# Exploring a minibinder for 3-hydroxylacyl-ACP dehydratase

The target is 3-hydroxylacyl-ACP dehydratase from a Gammaproteobacteria bacterium.

Target sequence: MKLDRNAICELIPHAGTMCLLDGVETWDENRIICTARTHYSPDNPLRSARGVPAITALEYGAQAMAVHGGLRARIQRRCISNGYLAAVHDARFHIDRLDLVQQPLIIDAVRLISSDMNQIYQIEIRATKLSIAEARLTIINLLELER

Starting minibinder: MSEEIKEKIEEMKELMKELDDEDFRIVRSILANILYGAVGSKGLGEEVDSEVFKEYAKVKIEAFKKYRKNFKGDKEIYEKILKLFEDLLNLPKV

Folding the sequences together gives this model.
């Protein structure tokens, strides 16, 4: 099932330019594939004078995991809770700057472990055949930071 | 966690009470990354890439600096929040 940017931004706690994903190409219980073109957008909020650094791939991964969590919660008729990136393991970055990649990003997130508080995913980010980044990411729900 | 860190977290929480929803969401996201990255990873029982996570948090703080023109709250509150982010990022957390 495909989703557009508006549907994505409703599922995550970010709005406006901080909503970095453009679409969901496909997803199931354990995997989501998202797309983005915001890495070469001039209004990307993570852009600095030196461009959009490769480390920002982790934010793209975190947002894909959040979308996946929101979709899974919706199917299960649970309230959507905010997840926050809490851990990075085995991160590898094969380029220095995302903004130099003039092709859409593919964010491929595979859920490895699920518990009440924690979700662990393997993230791969690529453009066409170019491998950009991979990491194992943990997202947790932090009720103590809610209003 | 040191008493200094606890005091700064409580100050941040007080400032966050004054924020509208969009400002609150941005500040909450960055605070969570600063406070729980190292703690969450240790609780998971795996060696984590703490330097990568710290750099990620720095990029998020730089994004907050760019957010200044869109910040809807009081500029004095914005400046206090930014200082707290920088202080918390630079304090030893263990």
């Amino acid at each position: 099932m495909k989703l557009d940017r508006n549907a994505i931004c409703e599922l995550i706690p970010h709005a406006g330019t901080m909503c970095l994903l453009d679409g969901v190409e496909t997803w199931d219980e354990n995997r989501i594939i998202c797309t983005a073109r915001t890495h070469y957008s001039p209004d990307n909020p993570l852009r600095s004078a030196r461009g959009v650094p490769a480390i920002t791939a982790l934010e793209y991964g975190a947002q894909a995991m959040a979308v996946h969590g929101g979709l899974r919660a919706r199917i299960q008729r649970r309230c959507i809770s905010n997840g926050y990136l809490a851990a990075v393991h085995d991160a590898r970055f094969h380029i220095d700057r995302l903004d130099l990649v003039q092709q859409p990003l593919i964010i491929d997130a595979v859920r490895l472990i699920s518990s009440d508080m924690n979700q662990i995913y393997q993230i791969e980010i690529r453009a066409t055949k170019l491998s950009i980044a991979e990491a194992r990411l943990t997202i947790i729900n932090l009720l103590e930071l809610e209003r | 966690m040191s008493e200094e860190i606890k005091e700064k977290i409580e100050e941040m929480k007080e400032l966050m009470k004054e924020l509208d929803d969009e400002d609150f969401r941005i500040v909450r996201s960055i605070l969570a990354n600063i406070l729980y990255g190292a703690v969450g990873s240790k609780g998971l029982g795996e060696e984590v890439d703490s330097e990568v996570f710290k750099e990620y948090a720095k990029v998020k703080i730089e994004a907050f600096k760019k957010y200044r023109k869109n910040f809807k709250g009081d500029k004095e509150i914005y400046e206090k929040i930014l200082k707290l982010f920088e202080d918390l990022l630079n304090l030893p957390k263990v």

All structures and binding effects here are predicted by a model, and none are experimental measurements.

## 1. Met16Ile/Leu44Met/Lys66Leu

Met16Ile/Leu44Met/Lys66Leu is a poorer predicted binder than the starting design, which remains our template. Lys66, in the binder's third helix, packs on target Pro45 and hydrogen bonds to the backbone of Asn44 and Arg47. Leucine cannot make those bonds and finds no steady contact, a plausible cause of the drop. Binder Ile16 only grazes the target, and Met44 rests on target Thr138 as leucine did.

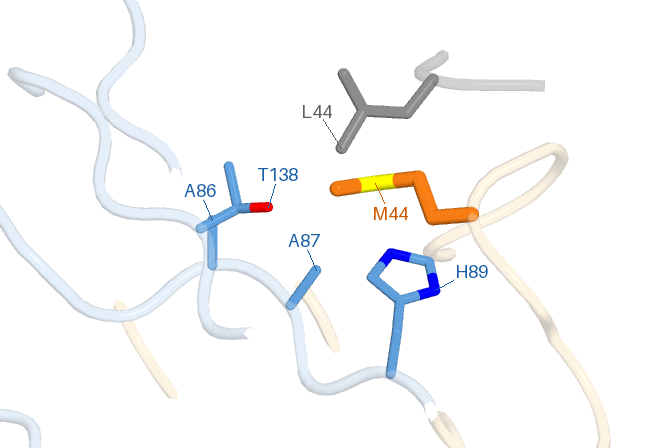
Leu44Met near target Ala87, His89 and Thr138, with the old binder overlaid on the new pose, the old side chain gray, the new orange and target residues blue. Only one of the repeated predictions is pictured each time, with dashes for its possible hydrogen bonds; only those that persist from model to model count as bonds in the text.

## 2. Glu47Asp/Phe53Ile

With Glu47Asp/Phe53Ile, expected affinity is about unchanged. In the binder's loop, position 47 loses its backbone hydrogen bond to target His89. In helix 3, isoleucine gives up phenylalanine's contact with target Ala86 but still covers Leu85, Ala87 and Val88, so this hydrophobic strand seems not to require a ring. The template stays.

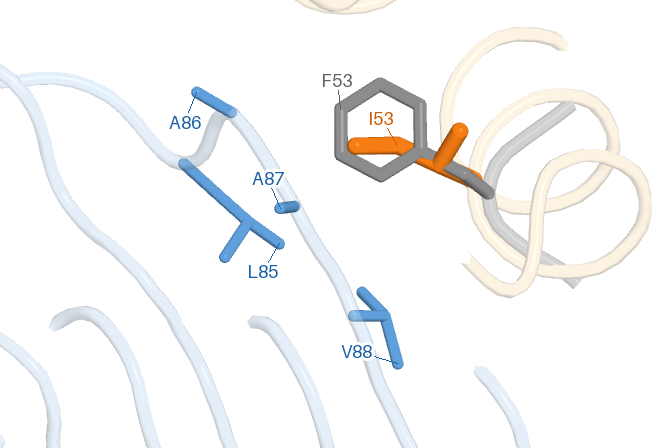
Phe53Ile beside target Leu85, Ala86, Ala87 and Val88.

## 3. Ala32Asn/Glu47Asn

The Ala32Asn/Glu47Asn mutant is about as likely to bind as the template, by the model, and is not kept. Asn32, in helix 2, retains alanine's packing on target Tyr84 and reaches Leu142, while binder Arg28 loses its salt bridge to target Glu146. Asn47 preserves the bond to target His89, which uses the binder's backbone and needs no particular side chain.

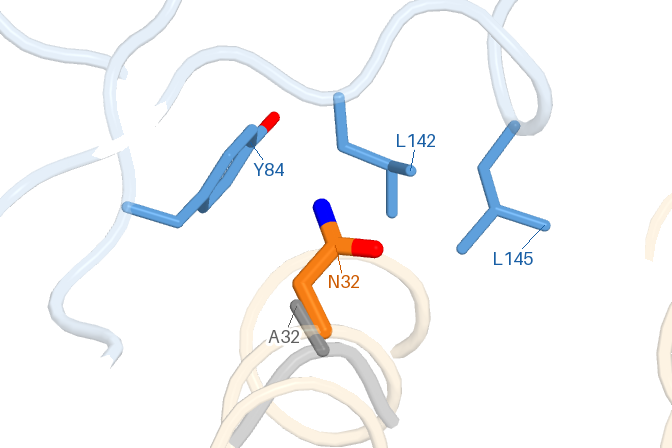
Ala32Asn with target Tyr84, Leu142 and Leu145.

## 4. Val48Trp

Val48Trp is computed to be neutral. The loop valine only brushes the target, whereas tryptophan packs on its Ala87 and His89. The added contact brings no evident benefit, and valine stays.

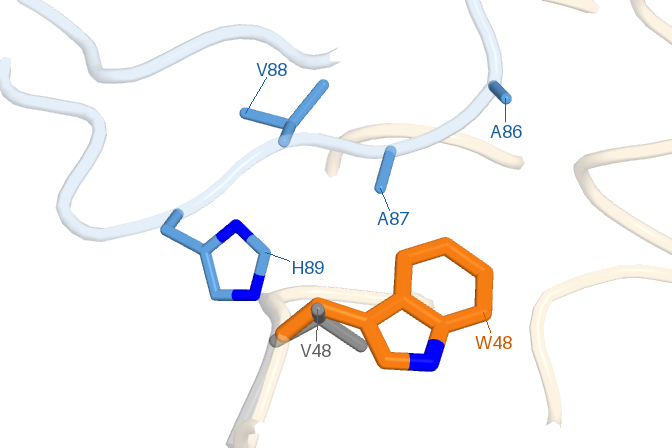
Val48Trp next to target Ala87, Val88 and His89.

## 5. Lys66Tyr

Lys66Tyr is expected to enhance affinity and becomes the template. Lysine's hydrogen bonds give way to packing along the target loop at Arg47, Ser48 and Ala49. A broad ring may suit this surface better than a flexible charged chain or the leucine of mutant 1. Elsewhere, binder Glu22 gains hydrogen bonds to target Thr17, which may also contribute.

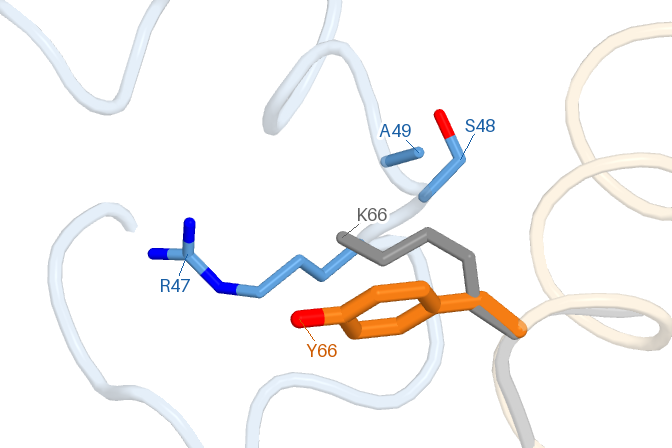
Lys66Tyr at target Arg47, Ser48 and Ala49, with the old binder overlaid on the new pose.

## 6. Tyr36Phe

Tyr36Phe leaves the design level by the score. Without its hydroxyl, this helix 2 ring extends its packing from target Leu142 to Tyr84, Ala86 and Ile140. The largely nonpolar patch appears to accept either ring, and the template keeps tyrosine.

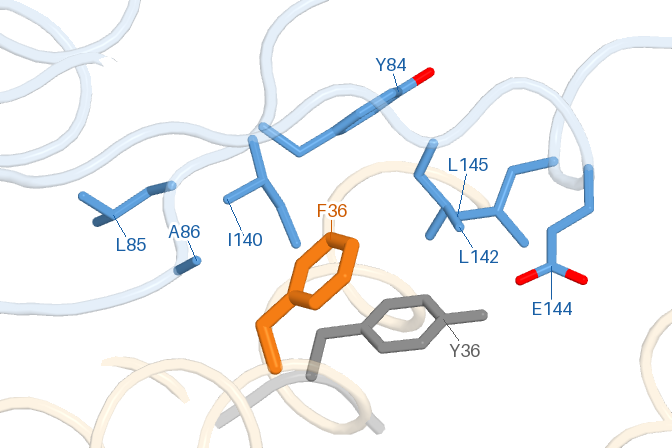
Tyr36Phe among target Tyr84, Ala86, Ile140 and Leu142.

## 7. Phe24Met/Arg28Ile/Val52Ile

Phe24Met/Arg28Ile/Val52Ile is far less likely to bind, by the model, and is dropped. In helix 2, Met24 loses phenylalanine's packing on target Arg147. Ile28 cannot replace arginine's hydrogen bonds to target Tyr84 and the Pro13 backbone, or its salt bridge to Glu146. Binder Ile52 actually broadens its packing, adding target Leu58, Val88 and Phe93, so the helix 2 substitutions are the likelier culprits.

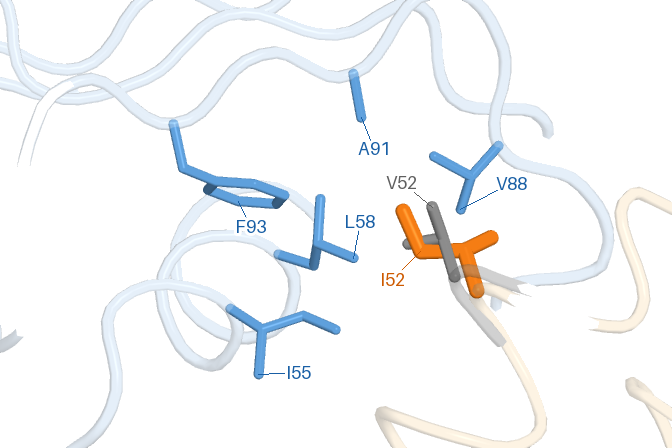
Val52Ile among target Ile55, Leu58, Val88 and Phe93.

## 8. Ala38Met/Glu62Tyr

Ala38Met/Glu62Tyr is computed to be unfavorable, leaving the template in place. Binder position 38 has no steady target contact either way. In helix 3, Tyr62 packs on target Ser48 and Arg50, which glutamate only skimmed. Meanwhile, binder Glu22, Ile26 and Ser29 lose packing and Arg25 gains some. These mixed changes do not clearly explain the decline.

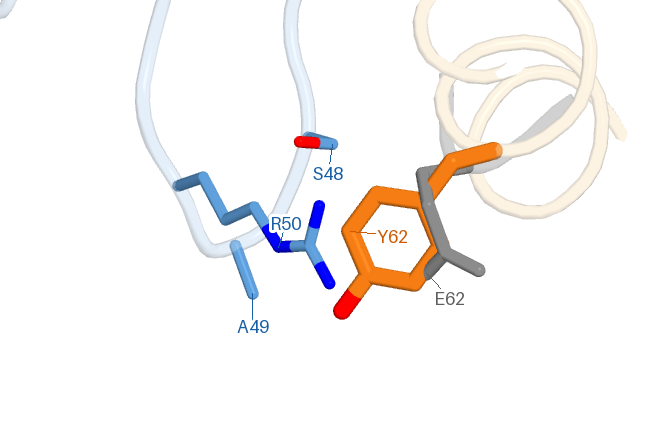
Glu62Tyr alongside target Ser48, Ala49 and Arg50.

## 9. Leu19Phe/Lys60Met

Leu19Phe/Lys60Met is expected to reduce affinity sharply and is discarded. Loop position 19 loses its backbone hydrogen bond to target Arg147. In helix 3, Met60 still packs on target Leu46 but lacks the charge for lysine's salt bridge to target Glu59. Leaving that acid without its partner could be costly, though the two substitutions cannot be separated.

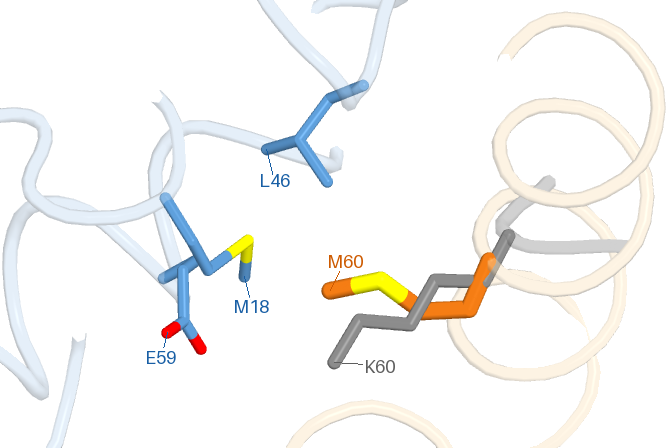
Lys60Met near target Met18, Leu46 and Glu59.

## 10. Arg25Ala/Val39Ile/Phe53Met

Arg25Ala/Val39Ile/Phe53Met is a better predicted binder, and all three substitutions enter the template. Arg25 packed on target Ala15, whereas the small alanine sits against His14 and Met18, perhaps letting helix 2 settle closer. Binder Glu22 and Ile26 also gain packing on that target loop. Met53 covers target Leu85, Ala87 and Val88 much as phenylalanine did, and position 39 still makes no steady contact. No single substitution can claim the gain.

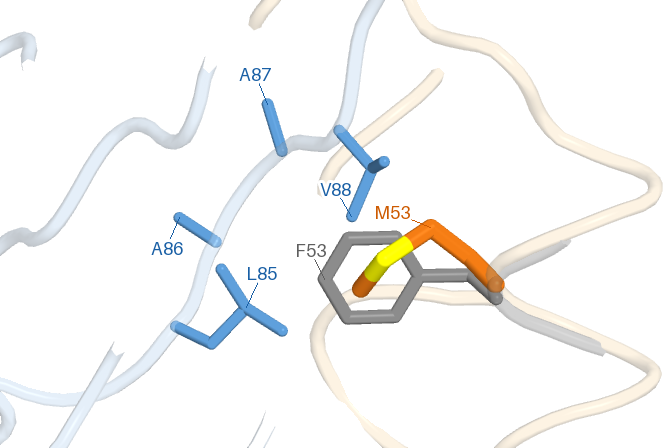
Phe53Met against target Leu85, Ala86, Ala87 and Val88.

## 11. Met16Ile/Ser29Lys/Ala32Gly

Met16Ile/Ser29Lys/Ala32Gly is inferior by the score and is set aside. Ile16 now packs on target Arg147. In helix 2, Lys29 packs on target His14 and Met18 and forms a salt bridge with Glu59, all residues that serine hardly reached. Gly32, however, gives up most of alanine's contact with target Tyr84 and may loosen the helix, possibly outweighing those additions.

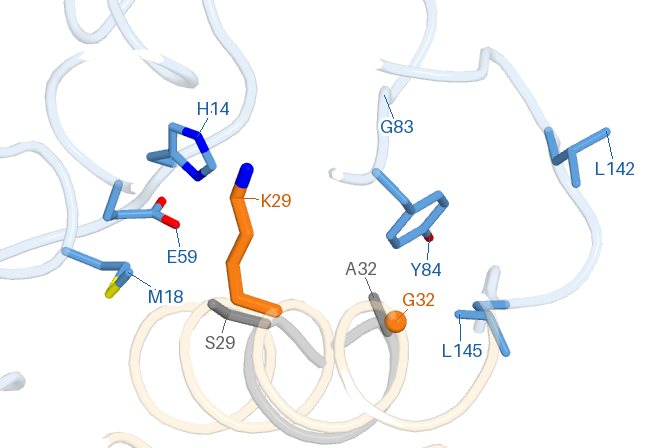
Ser29Lys and Ala32Gly with target His14, Met18, Glu59 and Tyr84.

## 12. Ser29Asn/Leu31Gly

Ser29Asn/Leu31Gly is more likely to bind, by the model, and takes over as the template. Asn29 hydrogen bonds to target His14 and Glu59 and packs on Met18. Its compact amide, which can both donate and accept hydrogen bonds, seems to span a gap that serine could not. Gly31 surrenders leucine's packing on target Leu145, so asparagine is the more plausible source of the gain, although it is not tested alone.

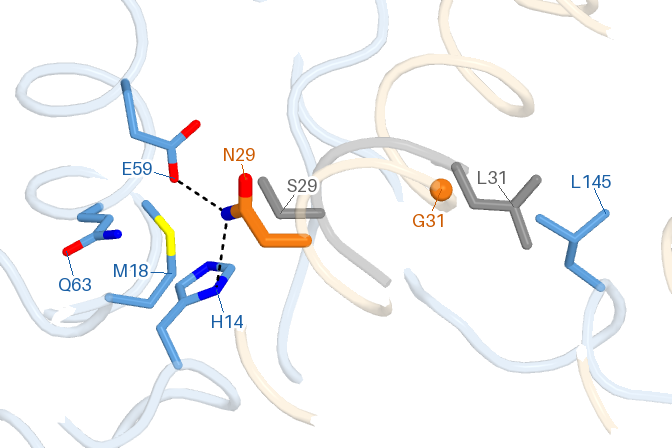
Ser29Asn and Leu31Gly with target His14, Met18, Glu59 and Leu145.

## 13. Tyr36Phe/Val52Ile

Tyr36Phe/Val52Ile makes no real difference to predicted affinity, and the template stands. Either ring at binder position 36 packs on target Ala86, Ile140 and Leu142, and either branched residue at 52 touches target Val88. Tolerance of Ile52 here supports the suspicion that mutant 7 suffered in helix 2.

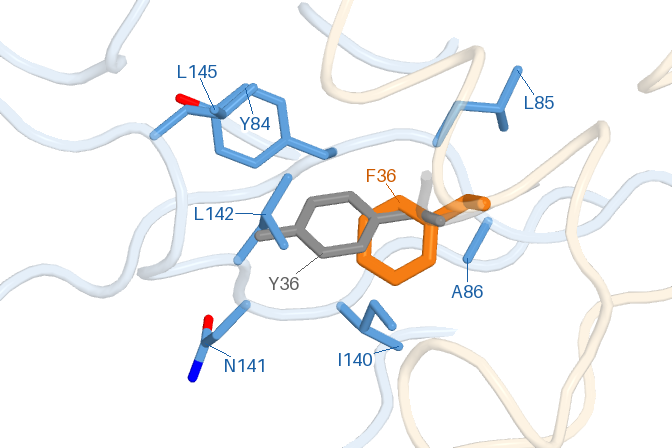
Tyr36Phe facing target Ala86, Ile140 and Leu142.

## 14. Tyr36Phe/Asp49Glu/Tyr66Lys

The model makes Tyr36Phe/Asp49Glu/Tyr66Lys a much poorer binder, so it is not adopted. Phe36 keeps tyrosine's contacts. Loop residue Asp49 paired backbone to backbone with target Val88. Glu49 loses that bond and, despite gaining one to the backbone of target Asp90, brings its negative charge close to that acid. Lys66 trades the ring's packing for backbone hydrogen bonds to target Asn44 and Arg47. Both changes could hurt.

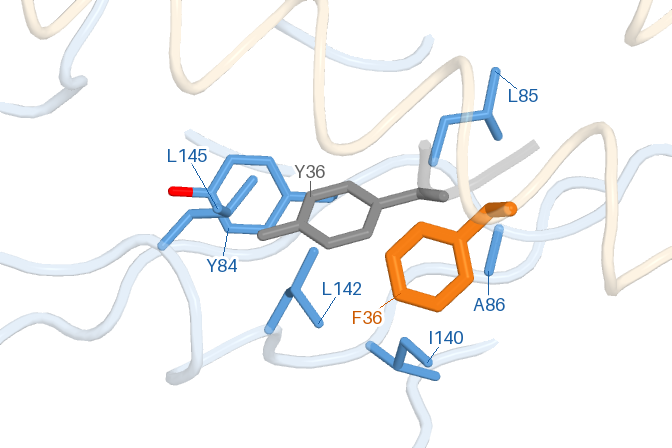
Tyr36Phe near target Tyr84, Ala86, Ile140 and Leu142.

## 15. Ile26Phe/Asn29Arg/Val48Ala

Ile26Phe/Asn29Arg/Val48Ala is computed to be strongly unfavorable and goes no further. Phe26 adds target Met18 to its contact with Pro45, and Ala48 still touches target Ala87. Arg29 exchanges asparagine's hydrogen bonds for a salt bridge to target Glu59, a bond to the Gly83 backbone and wider packing. Two larger side chains may crowd helix 2 out of position, since binder Glu22 and Ala25 lose contacts with target Thr17 and Ala15.

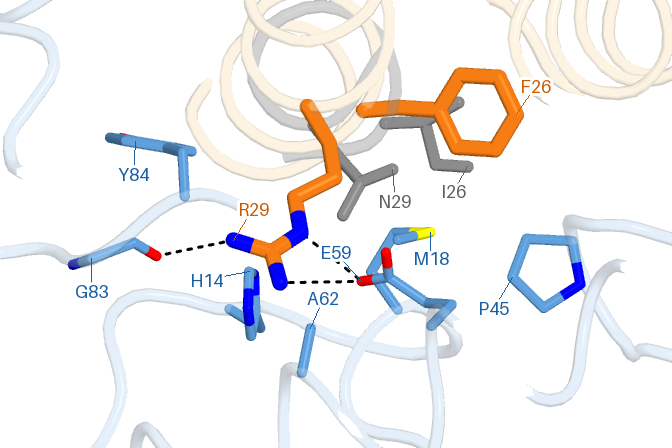
Asn29Arg and Ile26Phe with target His14, Met18, Pro45, Glu59 and Gly83.

## 16. Tyr66Lys

On its own, Tyr66Lys is expected to reduce affinity, so tyrosine stays. Lysine regains its bonds to the backbone of target Asn44 and Arg47 but loses the packing along Arg47, Ser48 and Ala49. Binder Glu22 also lets go of its hydrogen bonds to target Thr17. This mirrors mutant 5, and the larger drop in mutant 14 suggests an extra cost from Asp49Glu.

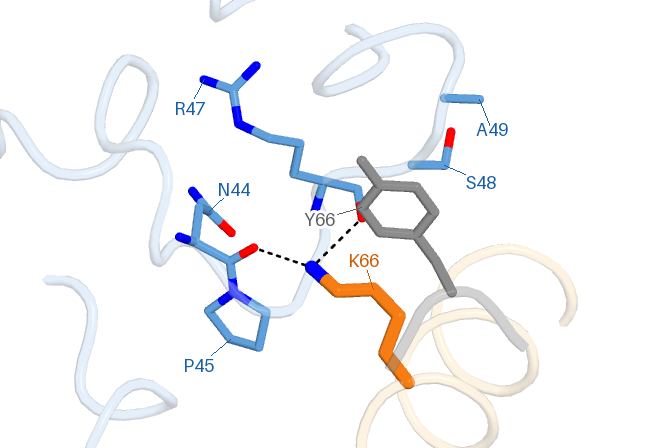
Tyr66Lys along the target loop at Asn44, Arg47, Ser48 and Ala49.

## 17. Glu22Asp/Glu46Tyr/Tyr66Arg

Glu22Asp/Glu46Tyr/Tyr66Arg is far inferior by the score and is not kept. Asp22, in helix 2, appears too short to maintain glutamate's hydrogen bonds to target Thr17. Loop position 46 hardly meets the target with either residue. Arg66 bonds to the backbone of target Pro45 and Arg47, but of tyrosine's packing only the Ser48 contact survives. Disturbing both sites together probably explains the fall.

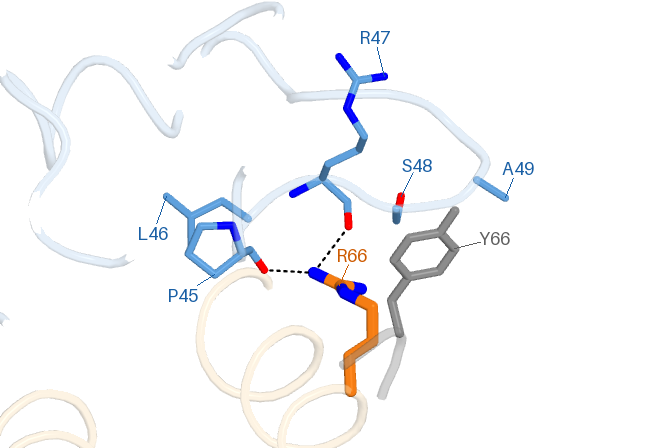
Tyr66Arg beside target Pro45, Arg47, Ser48 and Ala49.

## What this target wants

The best design is mutant 12, which carries Arg25Ala/Ser29Asn/Leu31Gly/Val39Ile/Phe53Met/Lys66Tyr. It is a far better predicted binder than the start, with a confidently modelled interface.

Final sequence: MSEEIKEKIEEMKELMKELDDEDFAIVRNIGANILYGAIGSKGLGEEVDSEVMKEYAKVKIEAFKYYRKNFKGDKEIYEKILKLFEDLLNLPKV

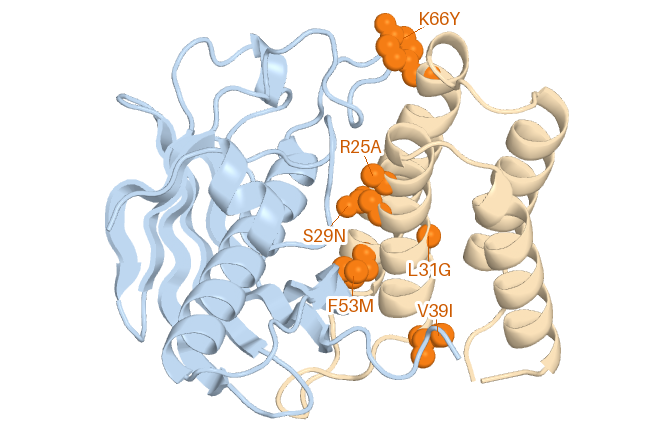
The final complex, with the target pale blue, the binder pale orange and side chains that differ from the start as orange spheres.

In helix 2, the predictions favor polar side chains of the right reach: Glu22 for target Thr17, Arg28 for target Tyr84, and Asn29 for target His14 and Glu59. Small alanines fit at binder positions 25 and 32, and either tyrosine or phenylalanine at 36 covers target Ile140 and Leu142.

The favored design also pairs the backbone of Asp49 with target Val88 and lays hydrophobic residues at 52 and 53 on the same strand, with some freedom in their shape. Binder Tyr56, never varied, packs on target Ile55, Leu58 and Leu85, and joins Lys60 in engaging target Glu59. Tyrosine at binder position 66, lying along target Arg47 to Ala49, is the best supported preference because it is isolated in both directions.

The predictions argue against returning position 66 to lysine. More tentatively, since these substitutions come in combinations, they disfavor shortening Glu22, lengthening Asp49 toward target Asp90, making Arg28 or Lys60 hydrophobic, and placing long basic side chains at 29. Extra bulk that merely adds contact, as at binder position 48, brings no predicted reward.